Reading an antibody interface, mutation by mutation

The target is Group-specific protein from Bacillus, possibly a single domain of it: MPKKKIEDFLTDSEKEELIENYKCLREARTKREANHFGEVVNHLLNKAKKRIIEDAGIPDENAATIQTKRKALF

The starting antibody Fv has a heavy chain (HC) and a light chain (LC), each numbered sequentially: VH: EVQLVESGGGLIQPGGSLRLSCAASGLTFSSYRMSWVRQAPGKGLEWVSVILNNGNTYYADSVKGRFTISRDNSKNTLYLQMNSLRAEDTAVYYCARRRSTSTSWGQGTLVTVSS VL: DIQMTQSPSSLSASVGDRVTITCQASQDISYNLNWYQQKPGKAPKLLIYDADSLQTGVPSRFSGSGSGTDFTFTISSLQPEDIATYYCQQTQSGSYTFGQGTRLEIK

Computed backbone of the complex, before any changes:
Amino acid sequence: MPKKKIEDFLTDSEKEELIENYKCLREARTKREANHFGEVVNHLLNKAKKRIIEDAGIPDENAATIQTKRKALF
Amino acid sequence: EVQLVESGGGLIQPGGSLRLSCAASGLTFSSYRMSWVRQAPGKGLEWVSVILNNGNTYYADSVKGRFTISRDNSKNTLYLQMNSLRAEDTAVYYCARRRSTSTSWGQGTLVTVSS
Amino acid sequence: DIQMTQSPSSLSASVGDRVTITCQASQDISYNLNWYQQKPGKAPKLLIYDADSLQTGVPSRFSGSGSGTDFTFTISSLQPEDIATYYCQQTQSGSYTFGQGTRLEIK
Repeated sequence: MPKKKIEDFLTDSEKEELIENYKCLREARTKREANHFGEVVNHLLNKAKKRIIEDAGIPDENAATIQTKRKALF
Repeated sequence: EVQLVESGGGLIQPGGSLRLSCAASGLTFSSYRMSWVRQAPGKGLEWVSVILNNGNTYYADSVKGRFTISRDNSKNTLYLQMNSLRAEDTAVYYCARRRSTSTSWGQGTLVTVSS
Repeated sequence: DIQMTQSPSSLSASVGDRVTITCQASQDISYNLNWYQQKPGKAPKLLIYDADSLQTGVPSRFSGSGSGTDFTFTISSLQPEDIATYYCQQTQSGSYTFGQGTRLEIK
């Protein structure tokens, strides 16, 4: 059975933004740059996570707990 | 499609009580946070209260101790019990259903608190 | 509670103009900000969620940007049907406070 991937829950524009910010994160030379690009990456991944939760019908019970597992997505 | 219909609004004197209802049609009422938001005539939106799917409730400071949010999942109905009403509680009261990526609103019910 | 300050409180613009509305949070709310449109006598309608995500069925002339404390809502080319009041709402904490609103009119 095919499984849905994270990218299936992002628009084409959001996927392009994710790829670009991952490149920028890998190439970052300062903590400030790394934090900036990391925040954008986290934002995009959190959008996908929210969409996955809604698609699966999972209750929005402690949304902060579900949404803050950034480590699991990286 | 989810539809939300508020009822129970009307004219009441200061110090009175009123119970608002919000009937929801949808598959799983218990899966969503439900909120009350009000709008005084000619004014902006003011969040009033929320009930989480785990039953926890939160209130705006302006209504704490006077208003109680509750839900009956078997009837797909959200309630707002309003006690000790004041003139400044006059508003259209909306119920809102929160999804992870969207929010649905009812059409509102008018509460007028006037002598 | 997190306070939301919206600017301007009202504005007039011509059809085809680019319109910009800003919203400032009293503390860092990350991307947890929604934008709503409300037409007279109607319930609010969600346009943008999570600062920059366009809700399904909303025209692409609407957009949002920002994070942290400073957020911007933009209509790239104003249309006559965009006459409404616009609200931001923080969704970081349980109090879900709104900005005071921006009334948009057509010249």

All structures and binding changes here are a computer model's predictions, and none has been observed experimentally.

What does HC N54->T do in CDR-H2? It is predicted to be tolerated, ranking about level with the start, which remains the current lead. Threonine trades an amide for a branched side chain with a hydroxyl, but neither design settles convincingly on the target, so there are no reliable contacts to compare.

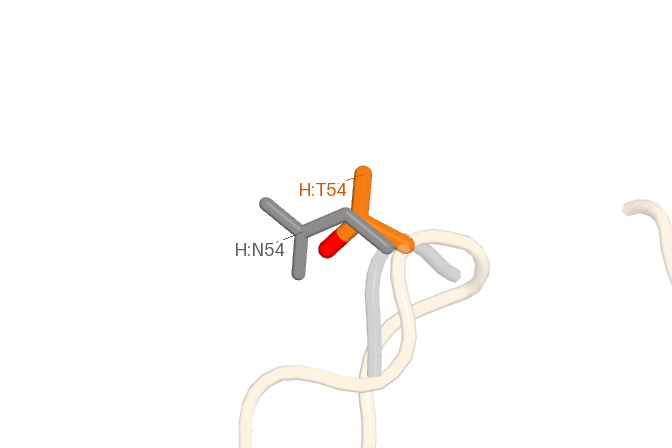
HC N54->T, with the old binder laid onto the new pose and no target residue near enough to draw; close-ups show old side chains in gray, new ones in orange and target residues in blue. The close-ups each come from a single predicted structure, whose polar contacts are dashed; the text follows the consensus of the predictions, so the two can differ.

How does HC T57->I fare in the same loop? Predicted binding is essentially unchanged, and the mutation is not kept. Isoleucine retains threonine's branching while removing its hydroxyl, and the antibody's placement stays uncertain.

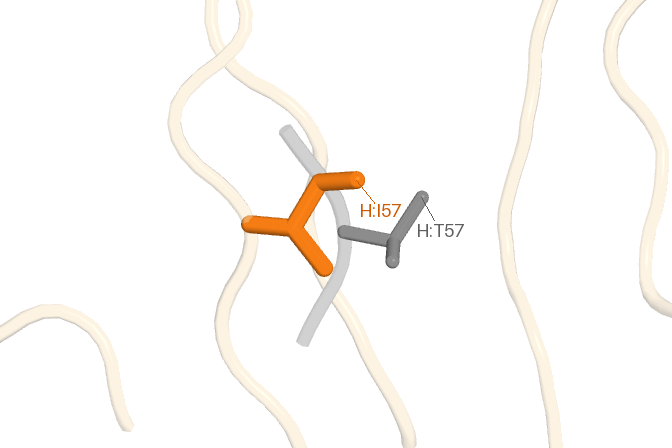
HC T57->I, with no target residue close enough to show.

What about HC S102->K in CDR-H3? This ranks about the same as the start, which stays in place. Lysine brings length and positive charge, but without a dependable pose it cannot be assigned a partner.

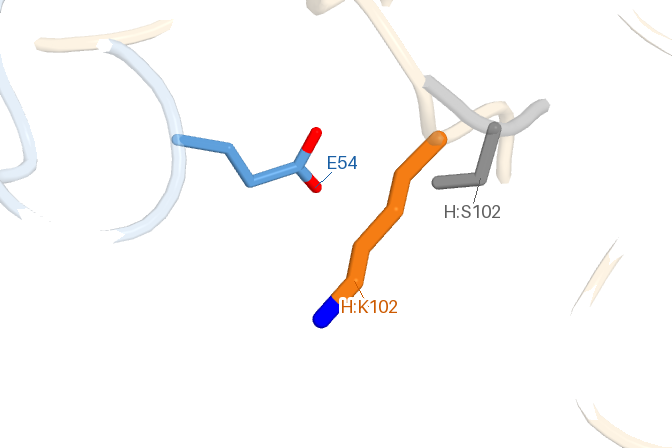
HC S102->K with target E54.

What happens when LC Y49->E in the framework joins LC D52->I in CDR-L2? The pair is predicted to weaken binding and is dropped. One position trades an aromatic ring for an acid, while the other trades an acid for a hydrocarbon. With both poses uncertain, contacts cannot tell us which matters.

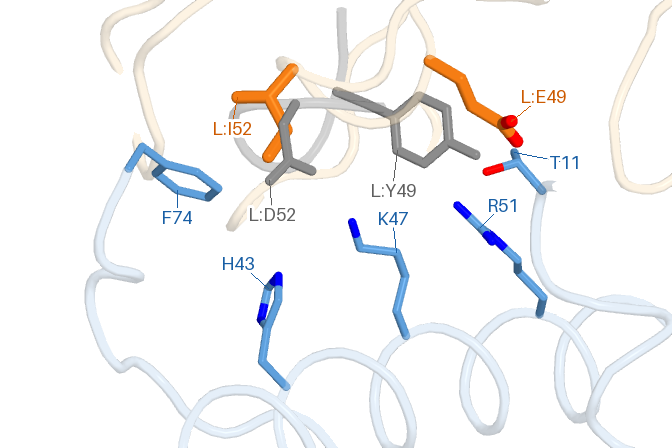
LC Y49->E and LC D52->I with target T11, H43, K47, R51 and F74.

How do HC S100->E in CDR-H3 and LC D50->L in CDR-L2 perform together? They underperform the start in silico and are set aside. A negative charge appears on one loop and disappears from another, but no trustworthy interface emerges to explain the decline.

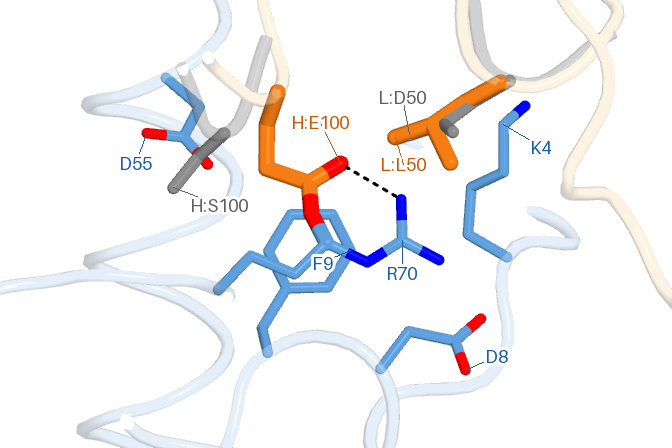
HC S100->E and LC D50->L, with the old binder laid onto the new pose, and target K4, D8, F9, D55 and R70.

What follows from LC Y31->L in CDR-L1? The design ranks worse, so tyrosine stays. Leucine lacks both the flat ring and the hydroxyl, though the unresolved pose leaves open whether either is missed.

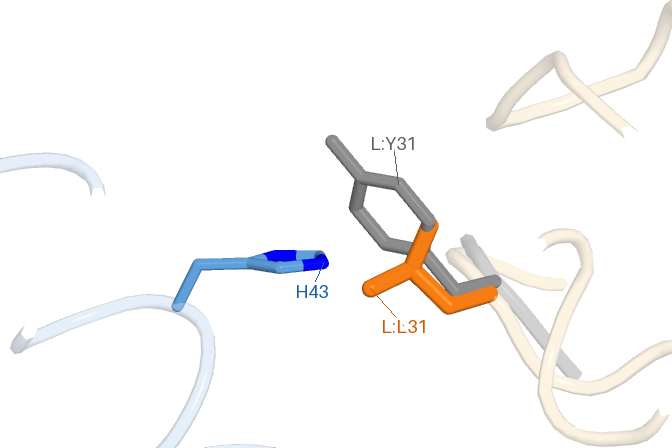
LC Y31->L, with the old binder laid onto the new pose, and target H43.

And HC T101->G in CDR-H3? It is predicted to be damaging and is discarded. Glycine removes the side chain and frees the backbone, which might loosen the loop, but there are no reliable contacts to support that guess.

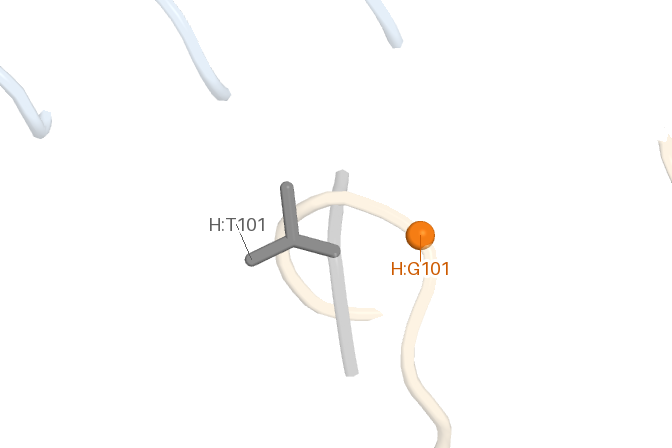
HC T101->G, with no target residue within drawing range.

What does LC S53->W bring to CDR-L2? The model predicts weaker binding, and the start remains the current lead. A small polar side chain becomes a bulky ring system, yet the antibody still finds no definite position, so the cause is unclear.

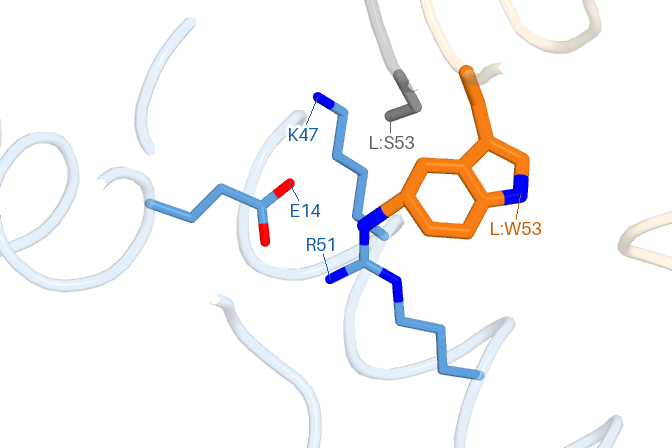
LC S53->W with target E14, K47 and R51.

How does HC S31->D in CDR-H1 fare alongside LC Y49->W in the framework? Together they are predicted to strengthen binding greatly, and this design becomes the current lead. A credible pose now appears. HC D31 rests against P59 in a target loop, while LC W49 lies against K47, K50 and R51 on a target helix. Tryptophan's broad face suits the long hydrocarbon stems of lysine and arginine and can interact favorably with their positive charges. That is a plausible contribution, but the mutations arrive together, so neither can take the credit alone.

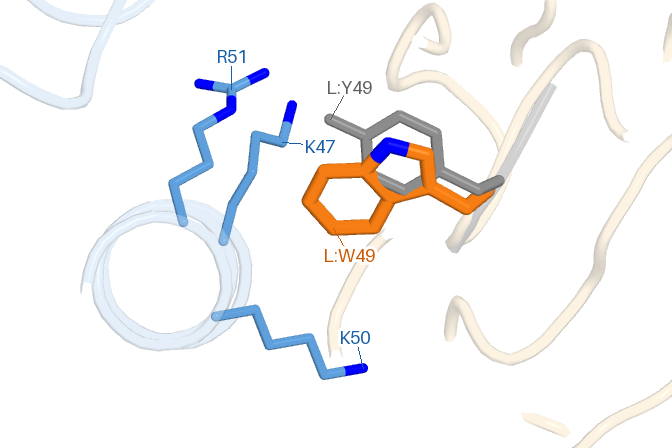
LC Y49->W with target K47, K50 and R51.

What does LC Y96->L in CDR-L3 do to this design? Its predicted effect is neutral, and the current lead keeps tyrosine. Neither side chain touches the target consistently, which probably explains the tolerance. Elsewhere, HC R99 gains contact with target G57, while HC T101 stops packing against target E54.

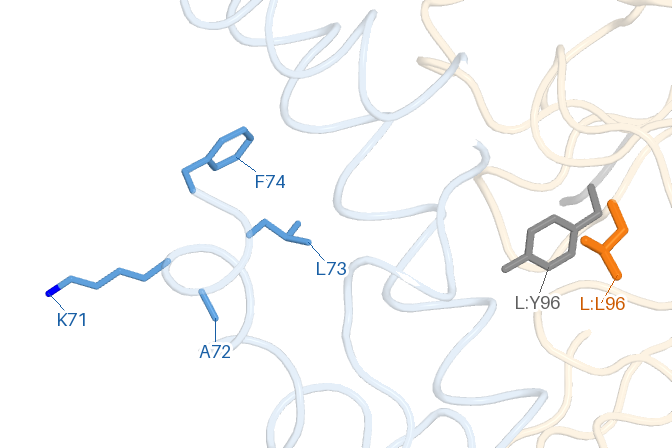
LC Y96->L with target K71, A72, L73 and F74.

What if CDR-H3 receives HC T101->K? This is predicted to destabilize the complex severely and is rejected. The threonine nestles against target K50, R51 and E54, and its backbone hydrogen bonds to E54. With lysine, the pose becomes unreliable. A long positive side chain may be hard to fit beside two positive target residues. Since glycine also ranked worse in the starting design, threonine's compact, branched shape may matter as well as charge.

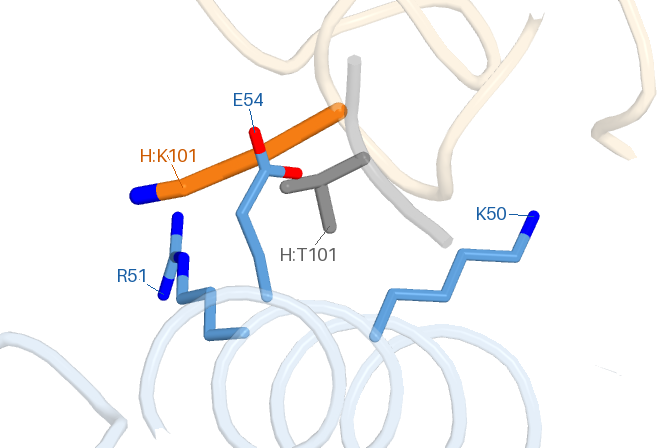
HC T101->K with target K50, R51 and E54.

How does LC S53->W behave in the current lead? It ranks far worse and is again left out. Here the serine hydrogen bonds to target K47, whereas the tryptophan design has no well-defined pose. Losing the hydroxyl and crowding the helix are both plausible causes, and the result matches the direction seen in the starting design.

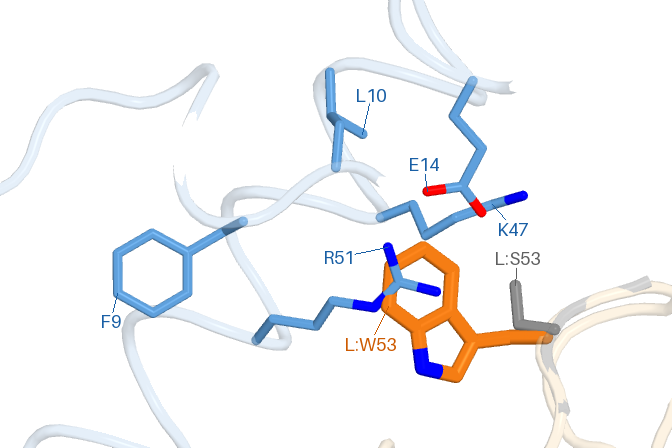
LC S53->W, with the variant laid onto the earlier design's pose, and target F9, L10, E14, K47 and R51.

What comes of combining HC T103->L in CDR-H3 with LC D52->E in CDR-L2? Predicted binding weakens sharply, and both are dropped. HC T103 has no persistent target contact, but LC D52 packs against and hydrogen bonds to target H43 while forming a salt bridge with target K47. After the mutations, the model cannot place the antibody reliably. Glutamate keeps the charge, yet its extra carbon could upset that geometry. The leucine could equally disturb CDR-H3, and this design cannot separate the two.

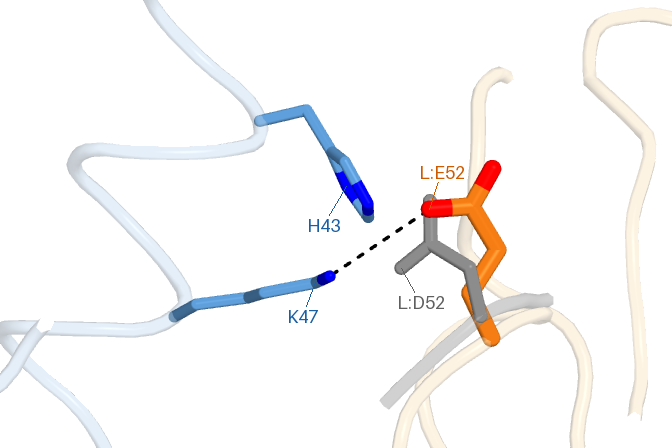
LC D52->E with target H43 and K47.

What about HC D31->S, restoring the original residue, together with HC S102->L? The combination is predicted to be highly damaging, so the current lead stands. HC D31 had touched target P59 and HC S102 had hydrogen bonded to target E54, but the pose is now uncertain. Leucine cannot supply the serine's side-chain hydrogen bond, though the reversion may also contribute.

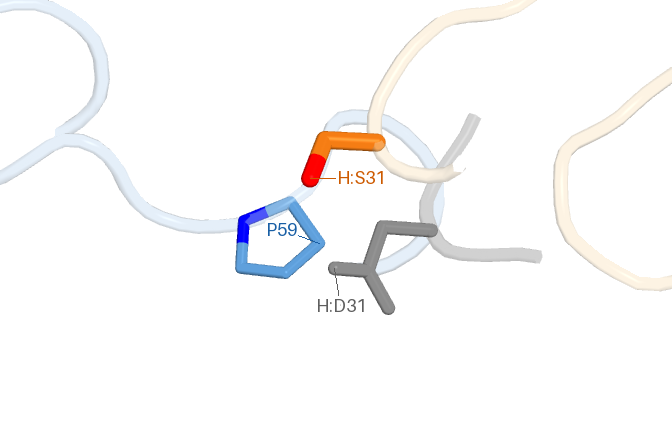
HC D31->S with target P59.

How does the charge reversal HC R33->E in CDR-H1 turn out? It underperforms by a wide margin in silico and is not kept. Arginine forms a salt bridge with target D60, while the glutamate design loses any clear pose. The likely reason is that attraction gives way to repulsion from an acidic loop carrying both D60 and E61.

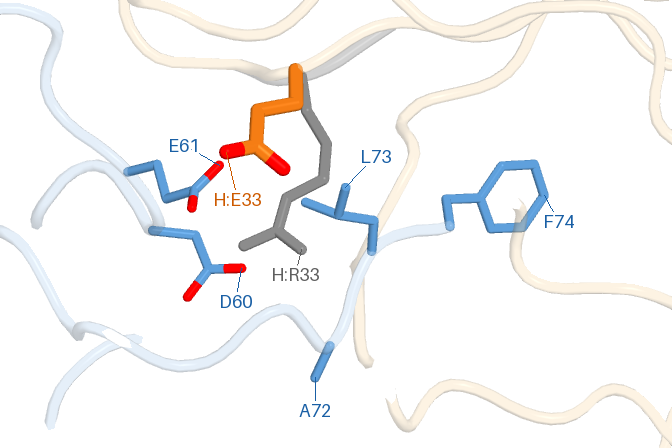
HC R33->E, with the variant laid onto the earlier design's pose, and target D60, E61, A72, L73 and F74.

What does HC R98->K change in CDR-H3? It is predicted to be advantageous, and it joins the current lead. The arginine sits close to target K50, pairing two positive charges. With lysine, the pose shifts and the side chain only grazes target D60. Lysine is still positive, so the benefit may come from a slimmer group easing the unfavorable approach to K50, although the shift makes a single cause hard to establish.

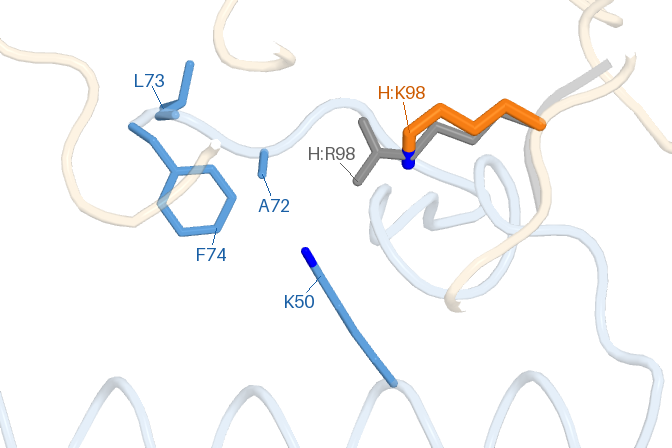
HC R98->K with target K50, A72, L73 and F74.

What happens with HC S102->A, which removes just a hydroxyl? The design ranks worse, and serine is retained. Its hydrogen bond to target E54 gives way to a faint touch, and the pose moves. HC R99 loses its packing against E54 and its hydrogen bond to that residue's backbone, though it gains contact with target G57. The backbone of HC S100 also loses its bond to E54. The hydroxyl thus seems to support a wider network in this pose, which may be why lysine was tolerated here before a clear pose existed.

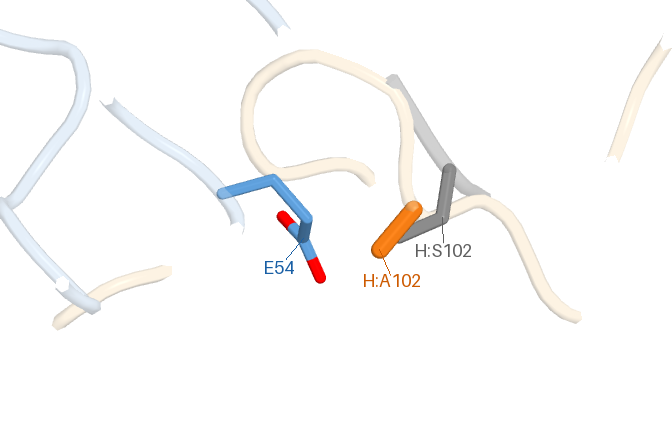
HC S102->A with target E54.

And how does neighboring HC S100->Q fare? It is predicted to stabilize the complex and becomes the current lead. The serine packs against target K50, I53 and E54 and hydrogen bonds to the backbone of K50. Glutamine keeps the packing against K50 and I53, along with a bond from its own backbone to E54, but gives up the rest.

The gains lie elsewhere. HC D31 forms a backbone-to-backbone hydrogen bond with target D60, the backbone of HC R33 also bonds to D60, and HC T101 exchanges packing against target E54 for another hydrogen bond to it. HC R99 loses a salt bridge with E54. The longer, neutral side chain may therefore help by adjusting how the HC loops sit.

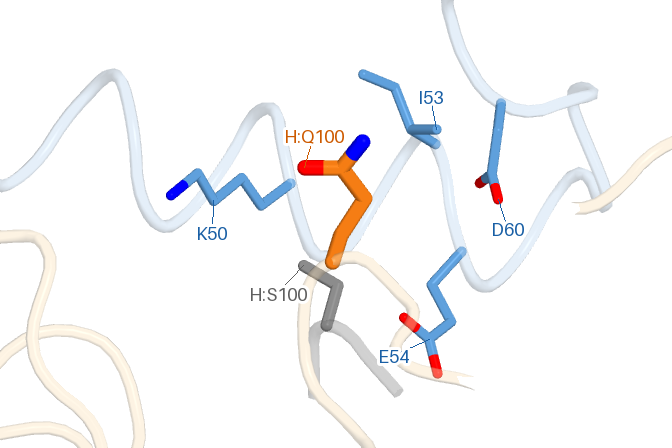
HC S100->Q with target K50, I53, E54 and D60.

This design is the best overall, carrying HC S31->D, HC R98->K, HC S100->Q and LC Y49->W. It ranks far better than the start, although confidence in its predicted interface is only moderate.

Its sequence is: VH: EVQLVESGGGLIQPGGSLRLSCAASGLTFSDYRMSWVRQAPGKGLEWVSVILNNGNTYYADSVKGRFTISRDNSKNTLYLQMNSLRAEDTAVYYCARKRQTSTSWGQGTLVTVSS VL: DIQMTQSPSSLSASVGDRVTITCQASQDISYNLNWYQQKPGKAPKLLIWDADSLQTGVPSRFSGSGSGTDFTFTISSLQPEDIATYYCQQTQSGSYTFGQGTRLEIK

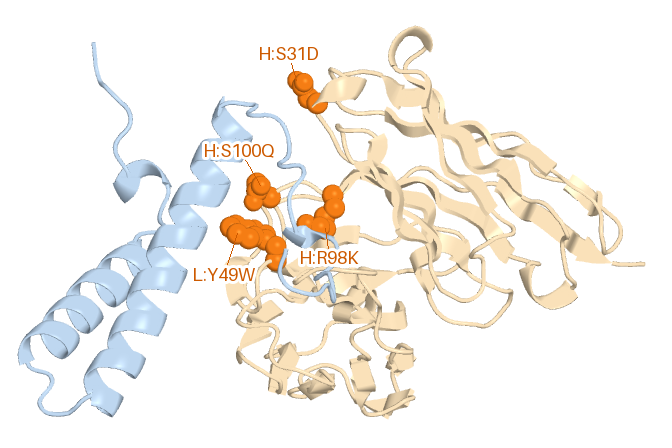
The whole final complex, with the target in pale blue, the binder in pale orange and side chains that differ from the start as orange spheres.

So what does this target want? Along its positive helical face, the predictions favor an aromatic surface bordered by acids and small polar groups. LC W49 covers target K47, K50 and R51, while LC D50 and LC D52 form salt bridges with K50 and K47 respectively. LC S53 hydrogen bonds to K47, and LC Y31 and LC D52 meet target H43.

Around target E54, the predictions favor neutral hydrogen-bonding residues: HC Q100 works through its backbone, alongside compact HC T101 and HC S102, with HC R99 packing nearby. At HC 98, lysine is preferred to arginine.

The target's acidic loop is best matched in these models by positive HC R33 at D60, with HC D31 against P59 and backbone hydrogen bonds securing the fit. HC L52, N53 and N54 extend the contact along target D60 and N62. LC Y96 touches target I66 in the final pose, although it proved replaceable earlier.

The predictions argue against an acid at HC 33, lysine or glycine at HC 101, loss of the hydroxyl at HC 102 and a bulky ring at LC 53. They also favor keeping tyrosine at LC 31 and, more tentatively, the aspartates at HC 31, LC 50 and LC 52, which were only changed alongside other mutations.